# A nanobody against a Branchiostoma floridae zinc-binding loop region protein

The target is the zinc-binding loop region of homing endonuclease domain-containing protein from Branchiostoma floridae.

Target sequence: MAAFYRQRPSNVQEASLRYRIVTKTFVSAEGCIIWKGARTRKGYGKMKVTSGGREETLSPHRLLYFLDSGLDNLDPTMQVSHLCHEKRCVNLAHLSLEQNVVNQQRKNCFAEKHCMGHPQHPDCIIIH

Starting nanobody, numbered sequentially along the chain: QVQLQESGGGLVQAGGSLRLSCAASGSSFIIILMDWDRQAPGKQRELVATIAVGGFTFYADSVKGRFTISRDNAKNTVYLQMNSLKPEDTAVYYCNAFVQFSEENQEDYWGQGTQVTVSS

In silico complex, binder last:
């Protein structure tokens, strides 16, 4: 669990991080905002963030979600799921904070190319 | 190619308002990010406000609550509404944009600047 998510950064640090992410993206024809930076083997974005003299590797989509949410901290048991099923996407409109079980349901929706619905959570955005 | 055209600068009394515009023209582009910077004589250039894809906005502490950045996508224009102006806001204001032409082609553009003068 990343220590960064236990408290909010300063306003200046937040702005710097948002700027770093946005300038390493492009907008796809489908409306995704695609991360162009480093990626994990599983295809998710990654970036290094230094805070309080400590360096951590964070996911850009999870980081942007946290920064925009106004939350004081981000629960490490929660997933920030891609509604669009594009692992590189950082478009906040394509992201949902949810339990892992909901995230696993979305994998079936993607495989079927059809959203089966997710009670109390947004529908998938199916992009081909 | 994109060209940025700033407008809306001028002379205003302290406490007054101005609306700066930065119109982007060209063929087939997306504005990823637009900044307003300012530079007063003898001072370093400073970031005033940012607007970017995904709904990101930022304001320097010195202008929070007084300035509002917004965009009109139909006109490819970004605005800076400046209220409650102070003599300290006197500067040349520059717009600059990070623009996408394709997934692999993104470029920076700068406007010429527009003078804002706030008299006491």
């Amino acid at each position: 669990m990343a220590a960064f998510y236990r408290q909010r950064p300063s306003n200046v640090q937040e702005a710097s991080l948002r700027y770093r992410i946005v300038t390493k993206t492009f907008v796809s024809a489908e409306g995704c905002i695609i991360w162009k930076g480093a990626r994990t083997r599983k295809g998710y974005g990654k970036m290094k963030v230094t805070s309080g003299g400590r360096e951590e590797t964070l996911s850009p989509h999870r980081l942007l979600y946290f920064l925009d949410s106004g939350l004081d901290n981000l629960d490490p048991t929660m997933q920030v799921s891609h509604l669009c099923h594009e692992k590189r996407c950082v478009n906040l409109a394509h992201l949902s904070l949810e339990q892992n079980v909901v995230n696993q349901q979305r994998k079936n929706c993607f495989a079927e190319k059809h959203c089966m619905g997710h009670p109390q959570h947004p529908d998938c955005i199916i992009i081909h | 190619q994109v060209q940025l055209q700033e407008s809306g600068g001028g002379l205003v009394q302290a406490g007054g308002s101005l609306r700066l515009s930065c119109a982007a023209s060209g063929s087939s582009f997306i504005i990823i990010l637009m900044d307003w910077d300012r530079q007063a004589p003898g001072k370093q250039r400073e970031l005033v406000a940012t607007i970017a894809v995904g709904g990101f906005t930022f304001y320097a502490d010195s202008v929070k609550g007084r300035f509002t950045i917004s965009r009109d996508n139909a006109k490819n224009t970004v605005y800076l509404q400046m209220n409650s102006l102070k003599p300290e806001d006197t500067a040349v204001y520059y717009c600059n944009a990070f623009v996408q032409f394709s997934e692999e082609n993104q470029e920076d553009y700068w406007g010429q600047g527009t003078q804002v003068t706030v008299s006491s």

All structures and binding outcomes here are computed predictions, not measurements.

## Nonpolar contacts of the binder's loops

Step 1 pairs Ile30→Trp in CDR1 with Phe98→Trp in CDR3. The old residues rest against target Val27 and Thr23, respectively. With both replacements, predicted affinity falls sharply. No reliable complex emerges, perhaps because one or both tryptophans are too bulky. The starting design remains the running best.

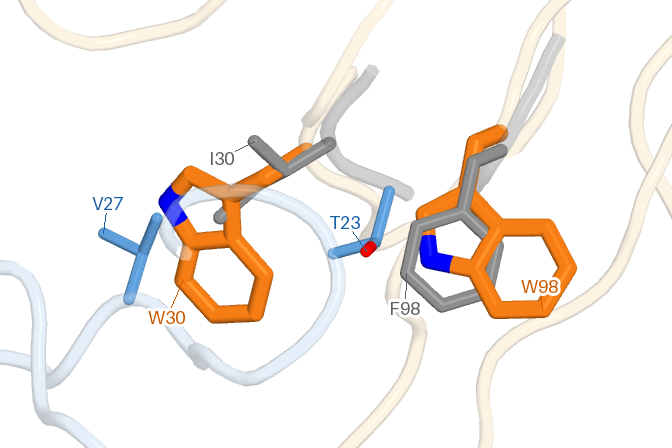
Ile30→Trp and Phe98→Trp near target Val27 and Thr23, with old side chains gray, new ones orange and target residues blue. These views use one predicted model apiece and draw its polar contacts as dashes; some don't hold up in repeat predictions, and the text doesn't count them.

Step 2 makes two replacements: Asp35→Glu in CDR1, which grazes target Tyr19, and Phe58→Leu in CDR2, which lies on target Ala15. The predicted outcome is a decline, and both are dropped. Glu35 stays peripheral, while Leu58 meets target Glu14, Ala15 and Arg18. A flat ring may suit this helix better, though the longer acid could also be responsible.

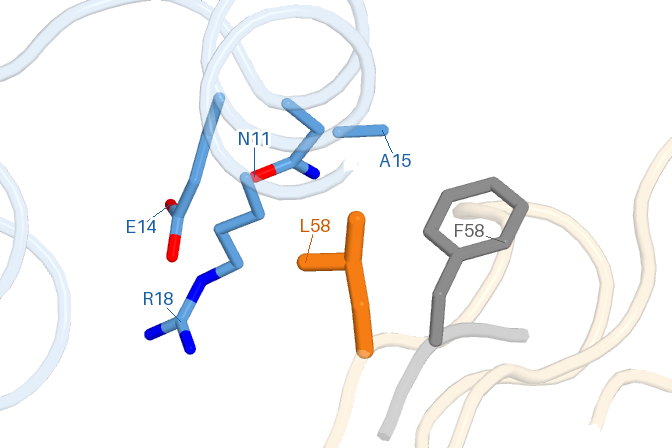
Phe58→Leu beside target Asn11, Glu14, Ala15 and Arg18.

Step 3 combines Phe58→Leu with Ile32→Val, in CDR1 against target Val22. Relative to the running best, the pair makes a far poorer predicted binder and is discarded. The pose is unresolved. Since Leu58 still docks in step 2, trimming Ile32 may add to the damage.

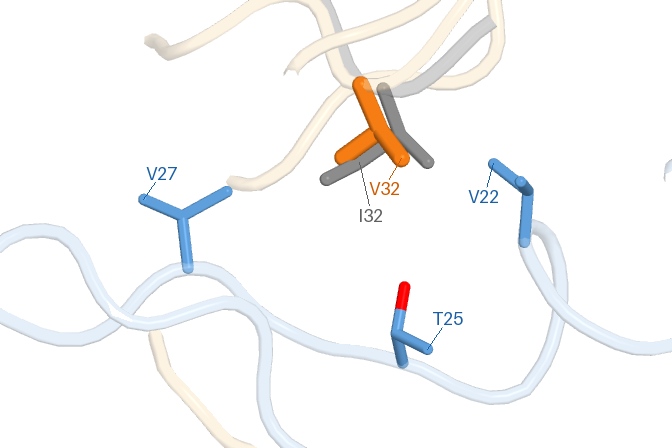
Ile32→Val near target Val22, Thr25 and Val27.

Step 4 flags Leu33→Met, in CDR1 against target Tyr19: a possible affinity loss in the model, so leucine stays. Methionine reaches target Val22 as well as Tyr19, but its flexibility may cost more than that contact returns.

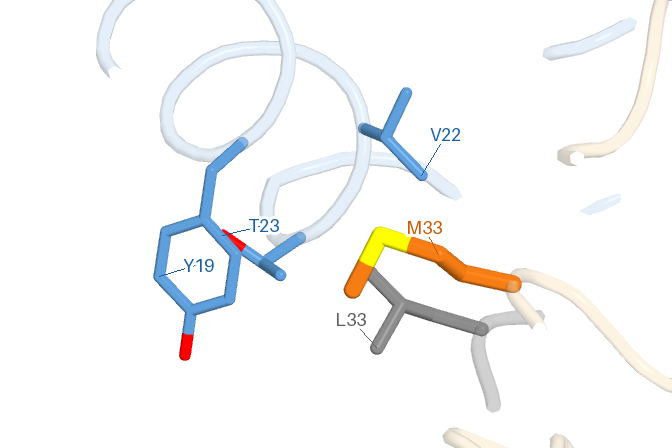
Leu33→Met beside target Tyr19, Val22 and Thr23.

Step 5 tries Ile32→Trp, against target Val22, and Gly54→Ile, at a CDR2 position that skims target Ile33 and Leu92. In their presence, modelled binding appears greatly diminished, and neither is kept. No dependable pose forms. Added bulk could crowd either site, and losing glycine could strain the loop.

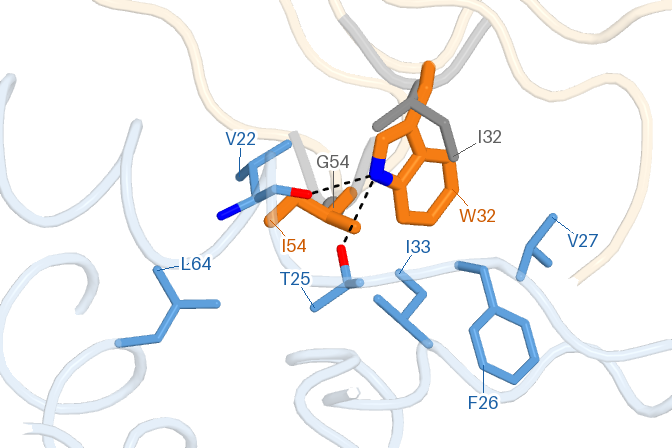
Ile32→Trp and Gly54→Ile near target Val22, Val27, Ile33 and Leu64.

## CDR2 and neighbouring contacts

Step 6 brings Phe56→Leu, in CDR2 against target Arg18, and Phe98→Tyr, against target Thr23. Should the binder carry both, its predicted affinity rises, making this the running best. Leu56 settles among target Leu64, Asp68 and Leu92. Tyr98 keeps the Thr23 contact and hydrogen-bonds to the backbone of target Thr23 and Thr25, presumably through its new hydroxyl. Binder Phe58, Tyr59 and Asp61 also engage target Asn11, while binder Gln106 loses its bond to Thr25. Either replacement could drive the gain.

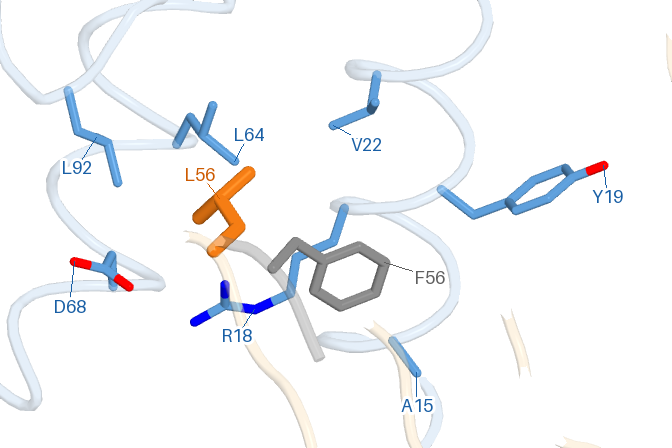
Phe56→Leu among target Arg18, Leu64, Asp68 and Leu92.

Step 7 makes Thr57→Gln and Phe58→Val. Thr57 only brushes target Arg18, whereas Phe58 now spans target Asn11, Glu14, Ala15 and Arg18. The predicted outcome is a steep decline, so neither stays. Gln57 remains marginal, and Val58 covers only Ala15 and Arg18. The binder shifts, losing the contacts of its Asp61 with Asn11, Gln100 with Val27 and Glu103 with Ala29. Valine may be too short to brace it.

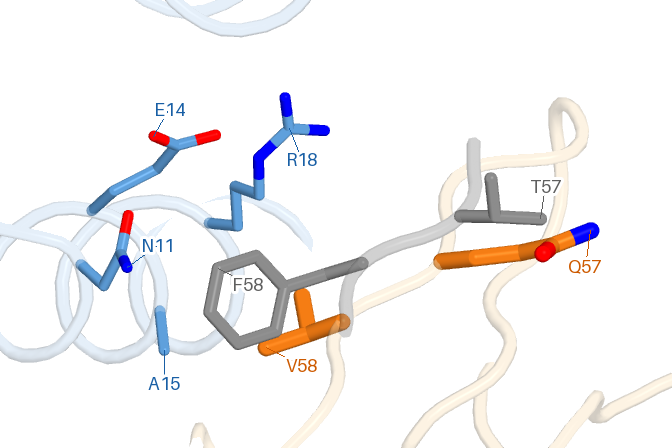
Thr57→Gln and Phe58→Val beside target Asn11, Glu14, Ala15 and Arg18.

Step 8 joins Phe58→Met, on that same helix, with Ile32→Val, where isoleucine now lightly touches target Val22 and Thr25 through Val27. Against the running best, this is a much poorer predicted binder and is set aside. Val32 grazes only Val22. Met58 misses target Asn11, binder Tyr59 and Asp61 lose contacts there too, and binder Glu103 lets go of target Ala29. The ring at 58 may help seat its neighbours, though Val32 clouds that reading.

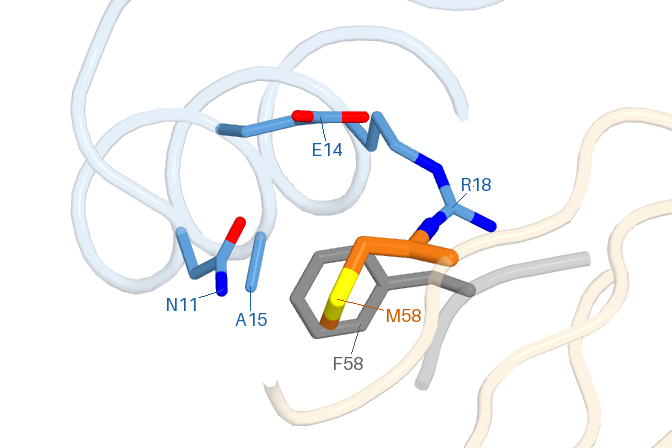
Phe58→Met beside target Asn11, Glu14, Ala15 and Arg18.

## CDR3 and the target strand

Step 9 tests Gln100→Val and Glu103→Ile. Both old residues lean on target Phe26. Gln100 also contacts target Val27 and hydrogen-bonds to its backbone, while Glu103 bonds to the backbone of target Ala29. The prediction flags a large affinity loss, and the pair is dropped. No credible complex forms, plausibly because nonpolar side chains cannot supply those bonds.

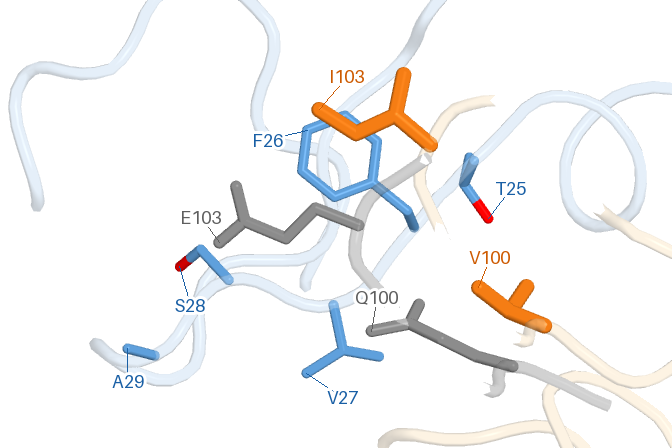
Gln100→Val and Glu103→Ile along target Thr25 through Ala29.

Step 10 couples Phe58→Tyr, on the target helix around Ala15, with Gln106→Phe, at the CDR3 residue hydrogen-bonded to target Lys36. With these present, modelled binding appears much weaker, and both are discarded. The pose is uncertain. Phenylalanine cannot replace the bond to lysine, and the hydroxyl at 58 may lack room.

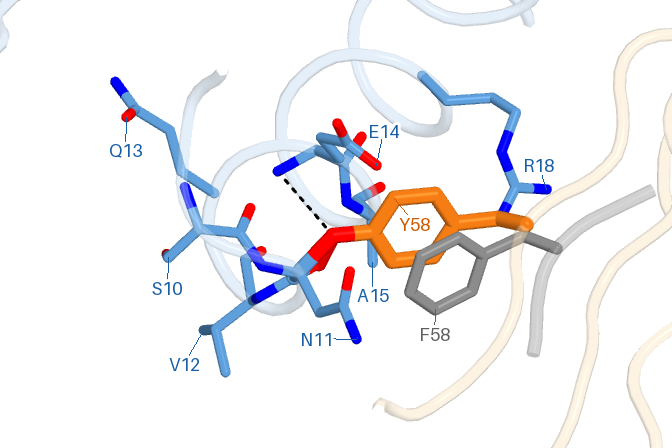
Phe58→Tyr near target Asn11, Glu14, Ala15 and Arg18.

Step 11 changes only Glu103→Trp, beside target Phe26 and Ala29. Should the binder carry it, predicted affinity drops steeply, so glutamate stays. There is no trustworthy pose. The lost backbone bond, the lost charge or the ring's size could explain why a nearby target aromatic does not make tryptophan welcome.

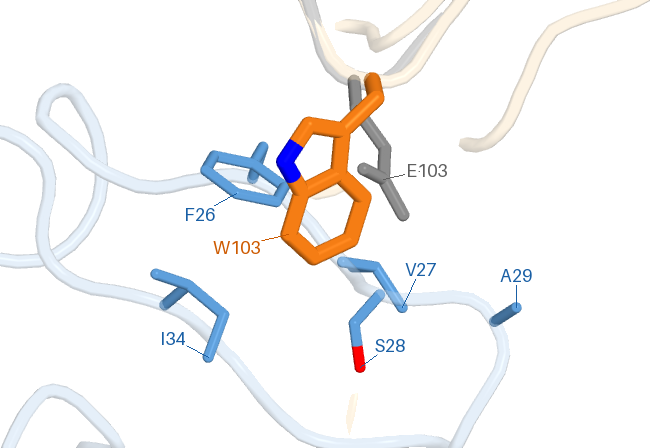
Glu103→Trp, laid onto the earlier design's pose, near target Phe26, Ser28 and Ala29.

Step 12 makes Tyr98→Leu, where tyrosine bonds to the backbone of target Thr23 and Thr25, and Gln106→Glu, opposite target Lys36. The computed outcome is a severe decline, and neither is retained. No convincing complex appears. Glutamate could in principle pair with lysine, so losing the tyrosine is the likelier cause, though it is not isolated.

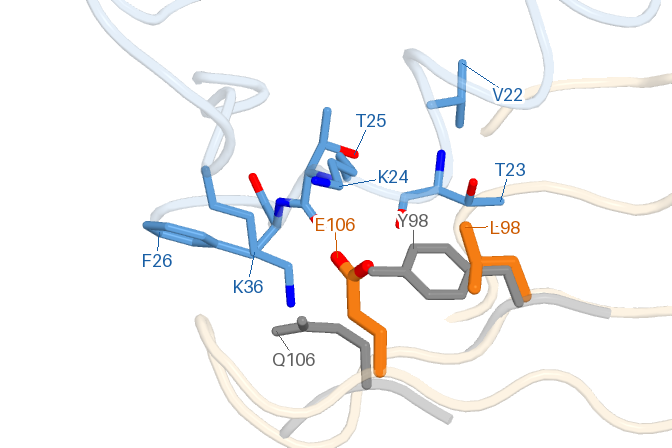
Tyr98→Leu and Gln106→Glu, laid onto the earlier design's pose, near target Thr23, Thr25 and Lys36.

## In and around CDR2

Step 13 introduces Asp35→Gly, at the fringe of target Tyr19, and Tyr59→Phe, in CDR2, whose backbone bonds to target Asn11. The pair makes a better predicted binder and becomes the running best. Gly35 has no persistent target contact, Phe59 keeps the backbone bond, and binder Gln106 gains contact with target Phe26. Removing an acid from the interface's edge may ease packing or spare the cost of shedding its water.

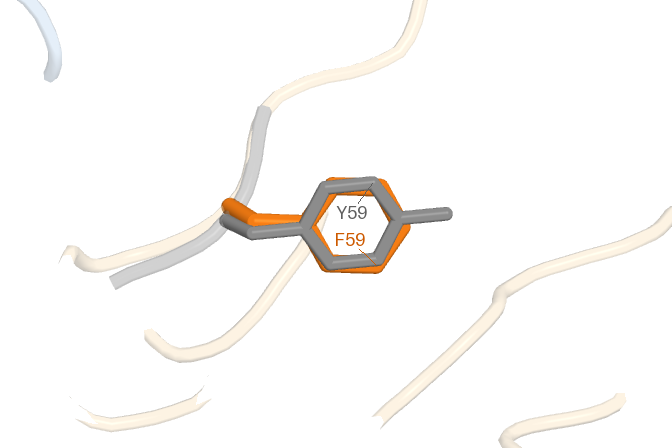
Close-up of Tyr59→Phe.

Step 14 applies Leu56→Val, against target Leu64 and Asp68, and Tyr98→Phe, at the backbone of target Thr23 and Thr25. The model flags a major affinity loss, so both are dropped. Val56 touches only target Leu92, and Phe98 rests on Thr23 without either hydrogen bond. Binder Gln106 leaves target Phe26. Binder Ile30 and Ile32 regain target Val27 and Val22, apparently too little to offset the shorter reach and missing hydroxyl.

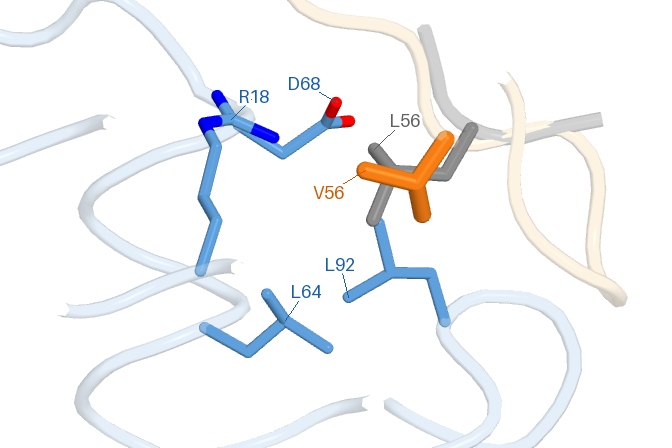
Leu56→Val near target Arg18, Leu64, Asp68 and Leu92.

Step 15 tries Phe59→Tyr, at the backbone link to target Asn11. In its presence, predicted binding appears essentially unaffected, and Phe59 stays. The bond persists with either ring, which suggests that Gly35 accounts for the gain in step 13.

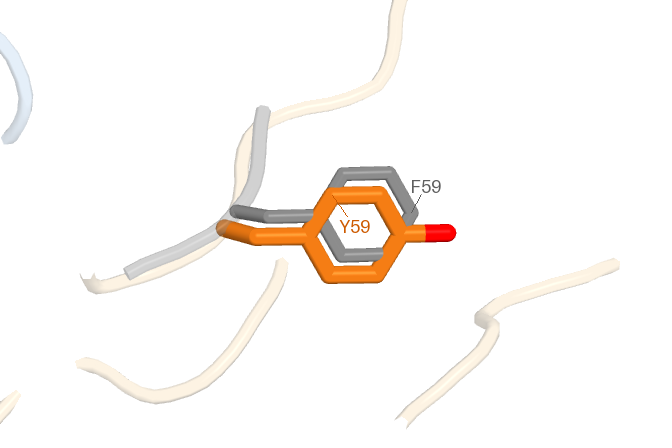
Close-up of Phe59→Tyr.

Step 16 makes Thr57→Ile, where threonine just brushes target Arg18. Should the binder carry it, predicted affinity rises, and it joins the running best. Ile57 touches Arg18 just as lightly, so the contacts do not explain the gain.

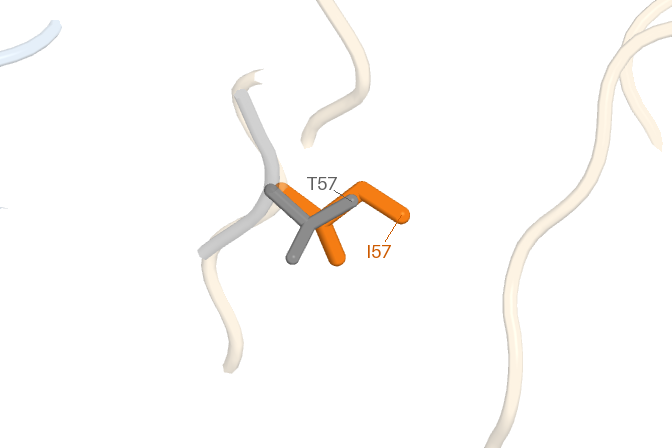
Close-up of Thr57→Ile.

## The assembled interface

The best design overall carries Asp35→Gly, Phe56→Leu, Thr57→Ile, Tyr59→Phe and Phe98→Tyr. It is predicted to bind far better than the start, with a confidently modelled interface.

Its sequence: QVQLQESGGGLVQAGGSLRLSCAASGSSFIIILMGWDRQAPGKQRELVATIAVGGLIFFADSVKGRFTISRDNAKNTVYLQMNSLKPEDTAVYYCNAYVQFSEENQEDYWGQGTQVTVSS

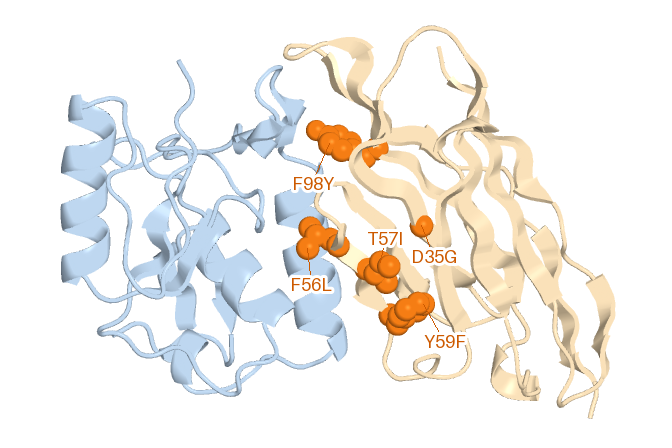
The whole final complex, with the target pale blue, the binder pale orange and side chains that differ from the start as orange spheres.

## What the target wants

Along the target stretch from Thr23 to Ala29, the predictions favor side chains that both pack and hydrogen-bond to the backbone: binder Tyr98, Gln100 and Glu103. Binder Gln106 adds a bond to target Lys36.

Elsewhere they favor nonpolar side chains of the right reach: binder Leu33 on target Tyr19 and Val22, Leu56 by target Leu64 and Leu92, and Phe58 across target Glu14, Ala15 and Arg18. Binder Phe59 and Asp61 hold target Asn11, with tyrosine serving equally at 59. Gly35 and Ile57 are favored despite little direct contact. Binder Leu47, Val53, Asn96 and Asp108 also meet the target but are untested.

The predictions argue against tryptophan in the loops, methionine at 33, shortening Ile32 or Leu56, replacing Phe58, and stripping CDR3 of its hydrogen-bonding groups. Only the cautions on Met33 and Trp103 rest on single replacements; the others come from pairs.